A minibinder for an RNA polymerase sigma factor

A methionine stands out from one helix of the target, near a pair of phenylalanines on the neighbouring helix. The target is an RNA polymerase sigma factor from Calditrichota, possibly just one domain of it, and the binder is a 69-residue miniprotein that meets it with two helices. All structures and binding changes described here are computed predictions, not experimental observations.

Target sequence: MDKTDEMLINEIKNGQQQSFDNLMQRYQQKVFHIAFGFAKSSEGAMDISQNVFLKIYENLGQFRGDSQFKTWLTRISYNEGRNWIKKNQKNLSAEDLEIIAGTIESESNQEDDLLARENKARLLRCLYGLNTKYRLAVILRYFEDYSINDIANTLNCSEGVVKNMLFRSIQKLRVHLNMQTSGEYK

Starting binder: MSLEEKIEEAFREAERIFDEEDLPVMLDYLEAILRGDEEKTKRLKKEYKEMSEIFSKALKKFIRLSMKA

Predicted structure:
């Protein structure tokens, strides 16, 4: 489907509800990855994603085209993620972390695979240890290919702040990787 | 199968695909970036994009069915 976002939105506004399915197909993963940055679990990210698409559906008439739909959708996703945190004021539970770690390790029992699994689980925990804006910057930049400008608009800060957040986040994540290779000359 | 049962099945499908398939590739990709392994980064980005379609379809199904309820 090569229709623009604007074409799909106009079709939805004119009662062609099938076009909403196409809009969801285009954007559900982006919404989910943003939501995953807030919820720190797939279950919570799915809850946020449902709320986001319901909010989009209910408020699509308010979208005026003054900005790209992607920008508008991203702001709704951010706001719903923040609302979810207020309602669910919990850290990622130990059970959630163990389920995720178990999923990562499901494929092998060999010693090299066990070390790789432990490193992967530790990287995930470090990612979730980042401040929420820092974690979202990493997710948007590396998993969703957002430009620095797009991230700045999403997080309501300058491009310089985004660059600094990314730099500091990468440094912190690298420290964890280097500690996992202990025995190197420091 | 009832609508409620279809929703639960779609939820479990999407959750399984993300947890078992998408997330592990995302983490391998991030690690390759952090280590500066340019060859592995390029290869894993391609794999990550391919996995994105499978998860995307499963998640859309879950959301669509949930909105009918």
């Amino acid at each position: 489907m090569d229709k623009t976002d604007e074409m799909l939105i106009n079709e939805i506004k004119n009662g062609q509800q099938q076009s909403f399915d196409n809009l969801m197909q285009r954007y559900q993963q982006k919404v989910f990855h943003i939501a995953f940055g807030f919820a720190k679990s797939s279950e919570g990210a799915m809850d946020i994603s449902q709320n986001v698409f319901l909010k989009i559906y209910e408020n699509l008439g308010q979208f005026r085209g003054d900005s790209q739909f992607k920008t508008w959708l991203t702001r709704i996703s951010y706001n719903e993620g923040r609302n979810w945190i207020k309602k669910n004021q919990k850290n990622l539970s130990a059970e959630d972390l163990e389920i995720i770690a178990g999923t990562i390790e499901s494929e092998s029992n060999q010693e090299d695979d066990l070390l790789a699994r432990e490193n992967k689980a530790r990287l995930l925990r470090c990612l979730y240890g980042l401040n929420t804006k820092y974690r979202l910057a990493v997710i948007l930049r590396y998993f969703e290919d957002y430009s620095i400008n797009d991230i700045a608009n999403t997080l309501n800060c300058s491009e310089g702040v985004v660059k600094n957040m990314l730099f500091r986040s990468i440094q912190k994540l690298r420290v964890h990787l280097n500690m996992q290779t202990s025995g190197e000359y420091k | 199968m009832s609508l409620e049962e279809k929703i639960e099945e779609a939820f479990r499908e999407a959750e399984r695909i993300f947890d078992e398939e998408d997330l592990p590739v995302m983490l391998d990709y991030l690690e390759a970036i952090l280590r500066g392994d340019e060859e592995k980064t390029k290869r894993l980005k391609k794999e990550y994009k391919e996995m994105s379609e499978i998860f995307s379809k499963a998640l859309k199904k879950f959301i669509r069915l949930s909105m009918k309820a």

That methionine is the target's Met46, and the phenylalanines are Phe32 and Phe36. Each design makes one swap in the binder and is compared with the template, meaning the best design so far.

If we introduce E20D, should we expect the binder to improve? No, expect no meaningful change. Glu20, in the binder's first helix, has no steady partner on the target. The shorter Asp20 keeps the negative charge and lies near the target's Glu107, a like-charge pairing with no evident cost. The template stays.

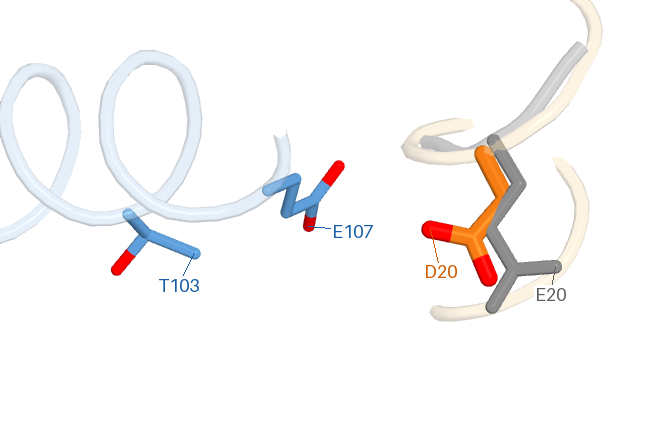
E20D near the target's Thr103 and Glu107, with the old side chain gray, the new one orange and target residues blue. These views use one predicted model apiece and draw its polar contacts as dashes; the description keeps to bonds found in a majority of the models.

True or false: F62T would boost the binder's predicted affinity. False; predicted affinity goes down. Phe62, in the second helix, rests against the target's Gln50, whereas Thr62 makes no lasting contact. A broad ring can cover the flat amide of a glutamine, and threonine is probably too short to reach it. Phe62 is kept.

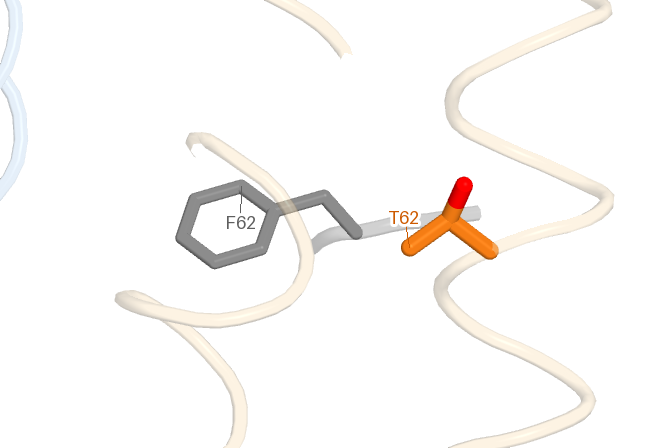
F62T, with the old binder laid onto the new pose and no target residue near enough to draw.

True or false: with E31K, the binder is predicted to bind less well than the template. True, and by a wide margin. Glu31, in the first helix, lies against the target's Leu177; with lysine there, the complex has no reliable modelled arrangement. The charge reversal may be responsible, but the old nonpolar contact does not explain so large a loss. The swap is dropped.

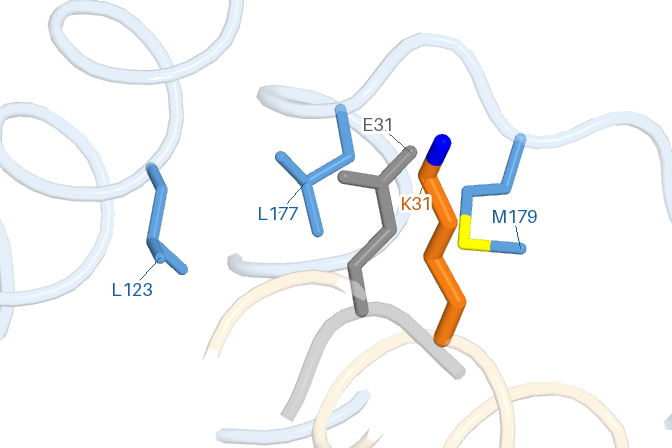
E31K with the target's Leu123, Leu177 and Met179.

Is D19S expected to be deleterious to binding? Yes, severely so. Asp19, in the first helix, forms a hydrogen bond with the target's Ser42, which Ser19 only grazes. The binder's Arg64 gains a contact with the target's Asp21, but the design still falls far behind. Serine, short and uncharged, seems a poor substitute for a carboxylate that accepts this bond, and Asp19 stays.

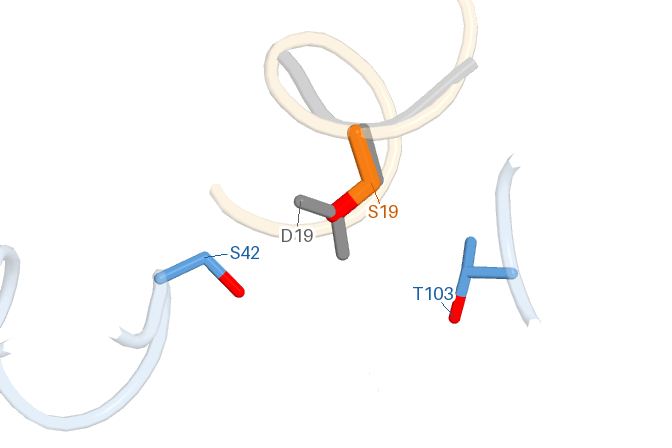
D19S with the target's Ser42 and Thr103.

With E20L, should we expect an improvement? No, expect a steep decline. Although the binder's Glu20 holds no steady contact, leucine leaves the binder without a trustworthy placement on the target. Since aspartate is tolerated, this position may need an acidic or at least polar side chain, for reasons the contacts do not reveal. The template is unchanged.

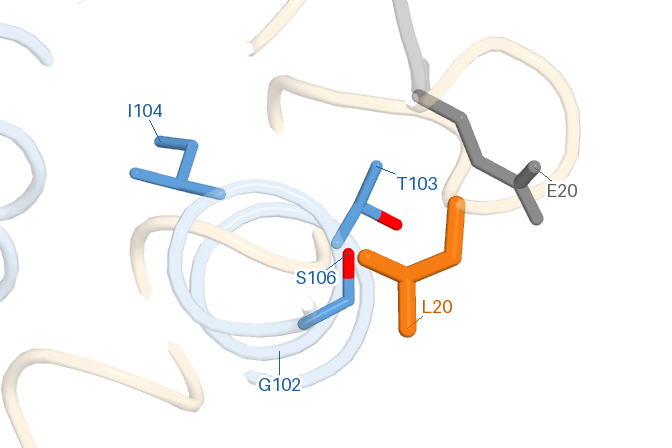
E20L laid onto the earlier design's pose, with the target's Gly102, Thr103, Ile104 and Ser106.

True or false: K45R would raise the computed affinity. True, computed affinity goes up. Lys45, in the second helix, forms a salt bridge with Asp145 in a target loop, and Arg45 preserves it. Arginine's flat guanidinium group can engage both oxygens of a carboxylate, which may make the pairing more secure. Elsewhere, the binder's Leu59 meets the target's Met46 and its Arg64 meets Asp21, while its Ala14 slips off Met46. This design becomes the template.

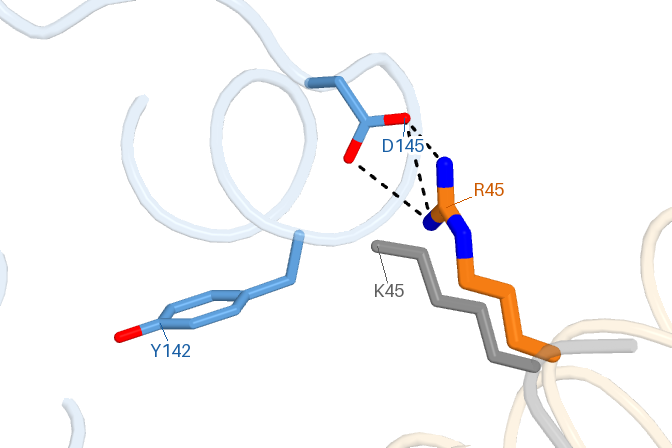
K45R with the target's Tyr142 and Asp145.

True or false: with S56L, the modelled binder no longer holds the target as well as the template does. False; it is predicted to bind about as well. Ser56, in the second helix, makes hydrogen bonds to the target's Gln25 and Gln28. Leu56 gives these up and instead leans on both glutamines and on Met24. Nonpolar contact apparently makes up for the lost bonds, though several other contacts also rearrange. The template keeps Ser56.

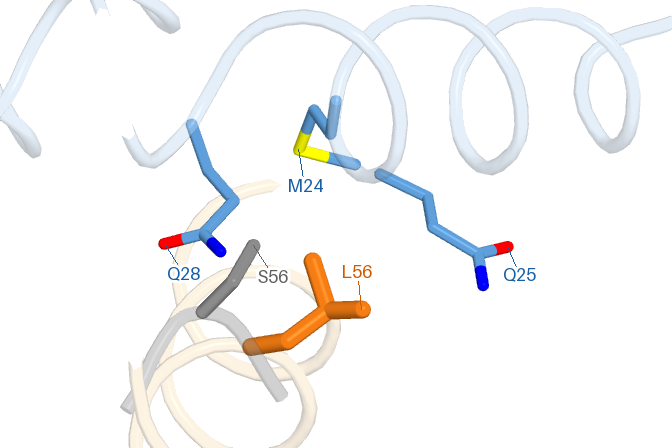
S56L with the target's Met24, Gln25 and Gln28, the old binder laid onto the new pose.

Is K57D deleterious to predicted binding? No, it is neutral. Lys57, in the second helix, only brushes the target's Gln28, and Asp57 only brushes Gln25. A side chain so lightly engaged can apparently reverse its charge at little cost. The swap is not carried forward.

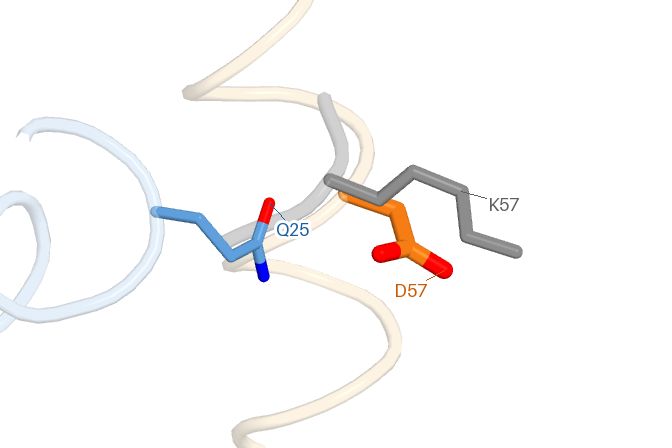
K57D beside the target's Gln25.

If we introduce L30V, should we expect better binding? No, expect a decline. Leu30, in the first helix, nestles against the target's Leu123 and Phe143. Val30 touches the same residues, so the identity of the partners does not explain the loss. Valine is one carbon smaller and less comfortable in a helix, so it probably fits this hydrophobic patch more loosely. Leu30 remains.

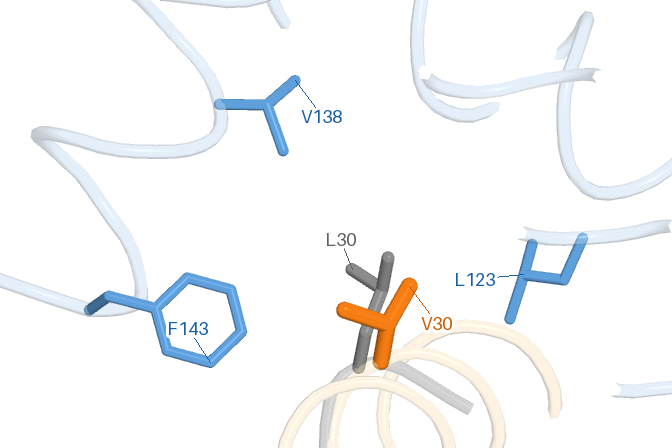
L30V with the target's Leu123, Val138 and Phe143.

True or false: M67F would strengthen the predicted interaction. False; predicted affinity drops sharply. Met67, near the end of the second helix, sits among the target's aromatic Phe20, Phe53 and Tyr57. Phe67 leaves this cluster for Asp21, and the whole binder shifts. Its Leu3, Glu4 and Ile7 reach the target, while its Phe55 loses the target's Phe32. The rigid ring probably cannot fit where flexible methionine does. The template stands.

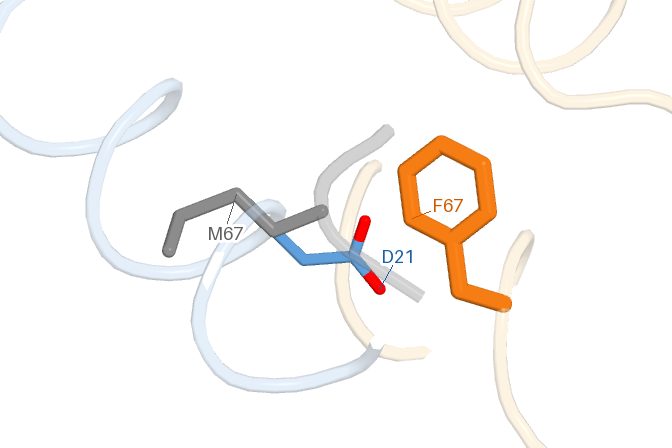
M67F beside the target's Asp21, with the old binder laid onto the new pose.

True or false: with L59M, the binder is expected to bind less well than the template. False; it is predicted to bind better. Leu59, in the second helix, touches the target's Gln28, Phe32 and Met46. Met59 keeps Gln28 and Met46, and the binder's Ala14 returns to Met46, although some contacts lapse elsewhere. The contacts alone do not account for the gain, but a longer, unbranched chain may settle more easily between these partners. The template now carries K45R+L59M.

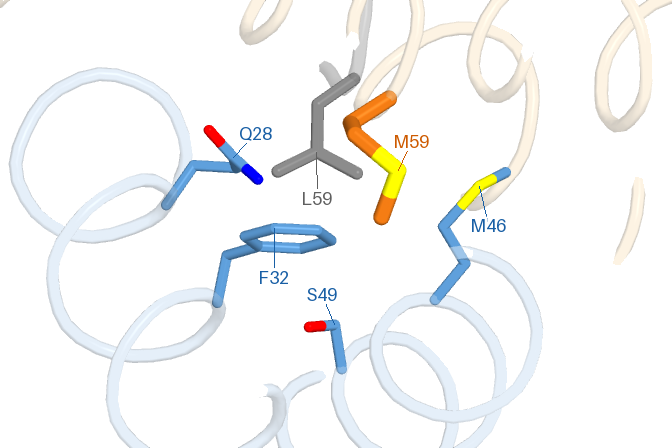
L59M with the target's Gln28, Phe32, Met46 and Ser49.

Is K68M predicted to harm binding? No, it makes no real difference. At this position, next to the binder's C-terminus, neither lysine nor methionine keeps in touch with the target. The new hydrophobic side chain has no partner to bury itself against, and the template keeps Lys68.

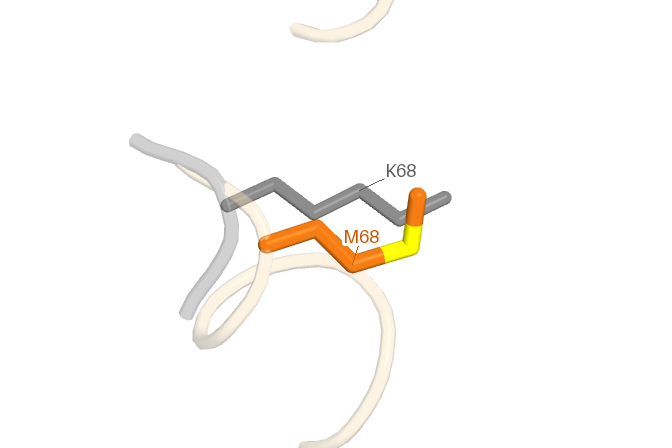
K68M, with no target residue close enough to draw.

Should we expect M59V to improve the binder? No, expect a large decline. Like the binder's Met59, Val59 contacts the target's Gln28 and Met46, while nearby contacts are reshuffled. Of the side chains tried here, methionine does best, leucine next and valine worst. That order suggests the position rewards reach, and that a short side chain branched close to the backbone fills it poorly. Met59 stays.

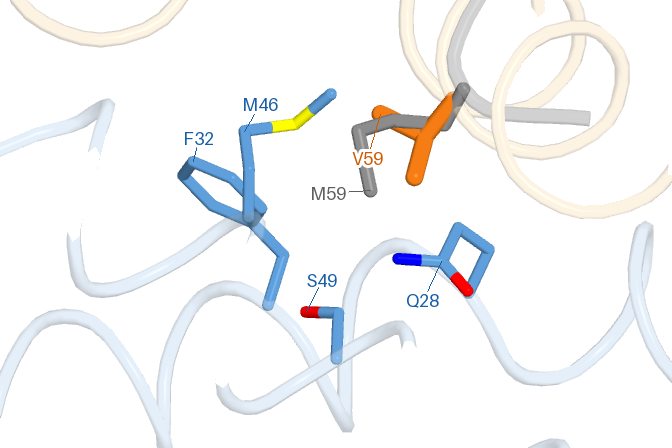
M59V with the target's Gln28, Phe32, Met46 and Ser49.

True or false: M67L would boost the modelled affinity. False; modelled affinity stays level. The binder's Met67 touches the target's Phe20 and Tyr57 in this template, and Leu67 retains both while adding Leu54. Set beside the phenylalanine result, this suggests that the pocket accepts medium-sized nonpolar chains but not a bulky ring. The template retains Met67.

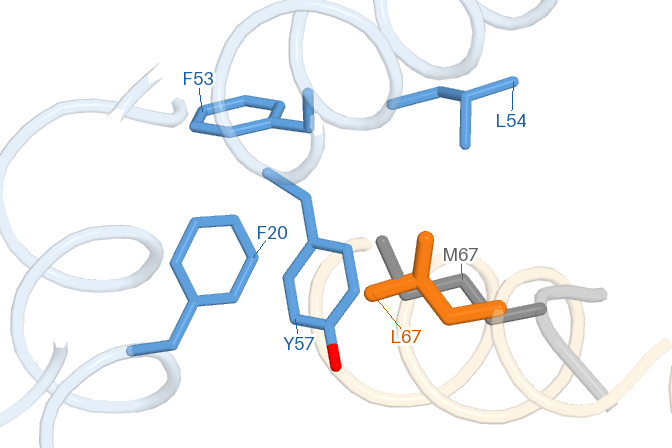
M67L with the target's Phe20, Phe53, Leu54 and Tyr57.

True or false: with D19E, predicted binding falls below that of the template. False; it holds about even. The binder's Glu19 keeps the hydrogen bond that Asp19 makes to the target's Ser42, and also lies against that residue. Both acids serve where serine does not, so the carboxylate seems to matter more than the exact length of its stalk. Asp19 is retained.

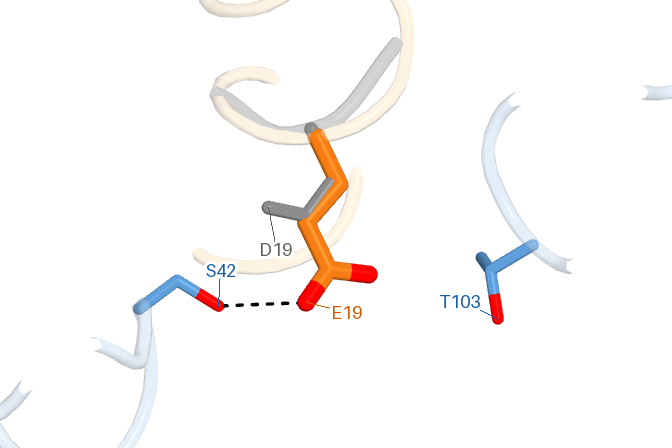
D19E with the target's Ser42 and Thr103.

Is P24I deleterious to computed binding? Yes, strongly. Pro24, in the first helix, rests on the target's Lys120, and with isoleucine no dependable binding arrangement emerges. Proline restricts the backbone and often bends a helix, so it may set the shape that presents the neighbouring binder residues to the target, though this is only an inference. Pro24 is kept.

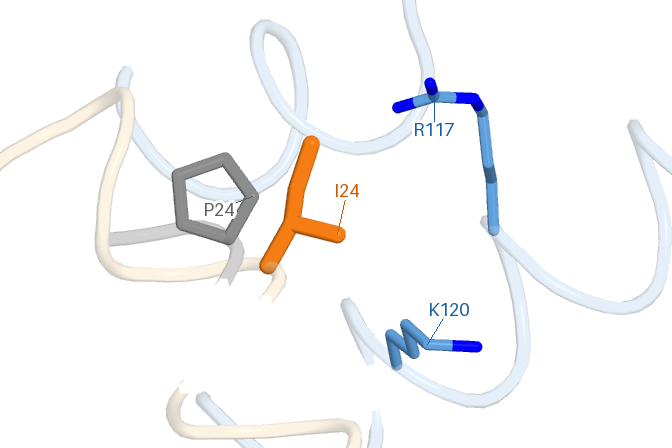
P24I with the target's Arg117 and Lys120.

If we introduce K57Q, should we expect the binder to improve? No, expect little change. The binder's Lys57 skims the target's Gln25 in this template, and Gln57 makes a hydrogen bond to it. Such a bond at the rim probably just replaces bonds to water, which fits the similar results for lysine, aspartate and glutamine. The template stays as it is.

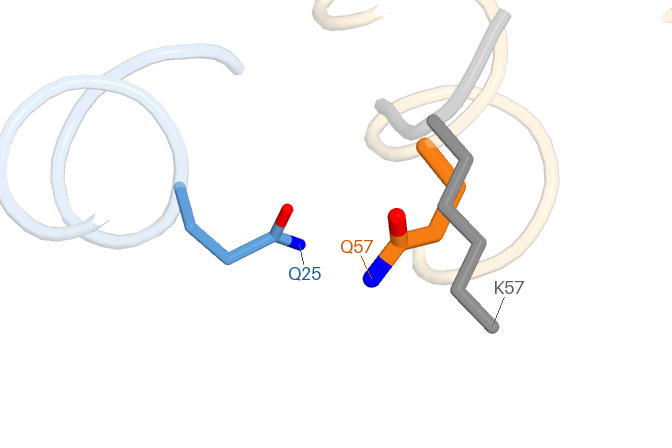
K57Q beside the target's Gln25.

The best design overall carries K45R+L59M. It is predicted to bind better than the starting binder, and its interface is modelled with confidence.

Final binder: MSLEEKIEEAFREAERIFDEEDLPVMLDYLEAILRGDEEKTKRLRKEYKEMSEIFSKAMKKFIRLSMKA

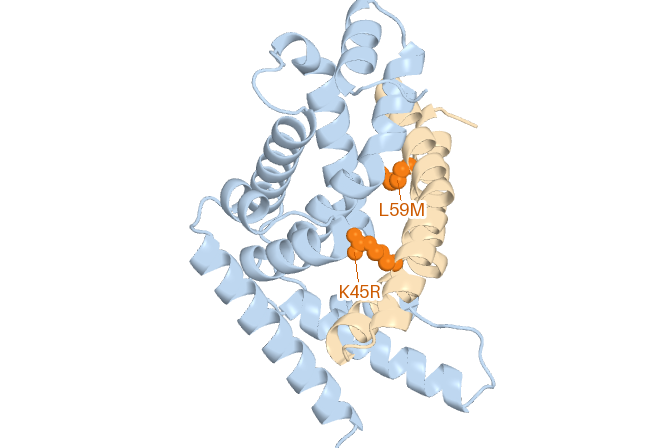
The final complex, with the target pale blue, the binder pale orange and the side chains that differ from the start as orange spheres.

Against this target, the predictions favor well-fitted nonpolar side chains at the main contact points. Binder position 59 does best with methionine against the target's Gln28 and Met46, and position 30 prefers leucine to valine beside Leu123. Position 62 prefers phenylalanine to threonine over Gln50, and position 67 takes methionine or leucine by Phe20 and Tyr57. The binder's Phe11, Phe18, Leu27, Leu34 and Ile63 also line the modelled interface, although no swap tests them.

Among polar contacts, the predictions favor arginine at binder position 45 for the target's Asp145, and either acid at position 19 for its Ser42. Binder positions 56, 57 and 68 tolerate the swaps tried but gain nothing from them. The predictions argue against shrinking the side chains at 19, 30, 59 or 62, putting phenylalanine at 67 or leucine at 20, reversing the charge of Glu31, and trading Pro24 for isoleucine.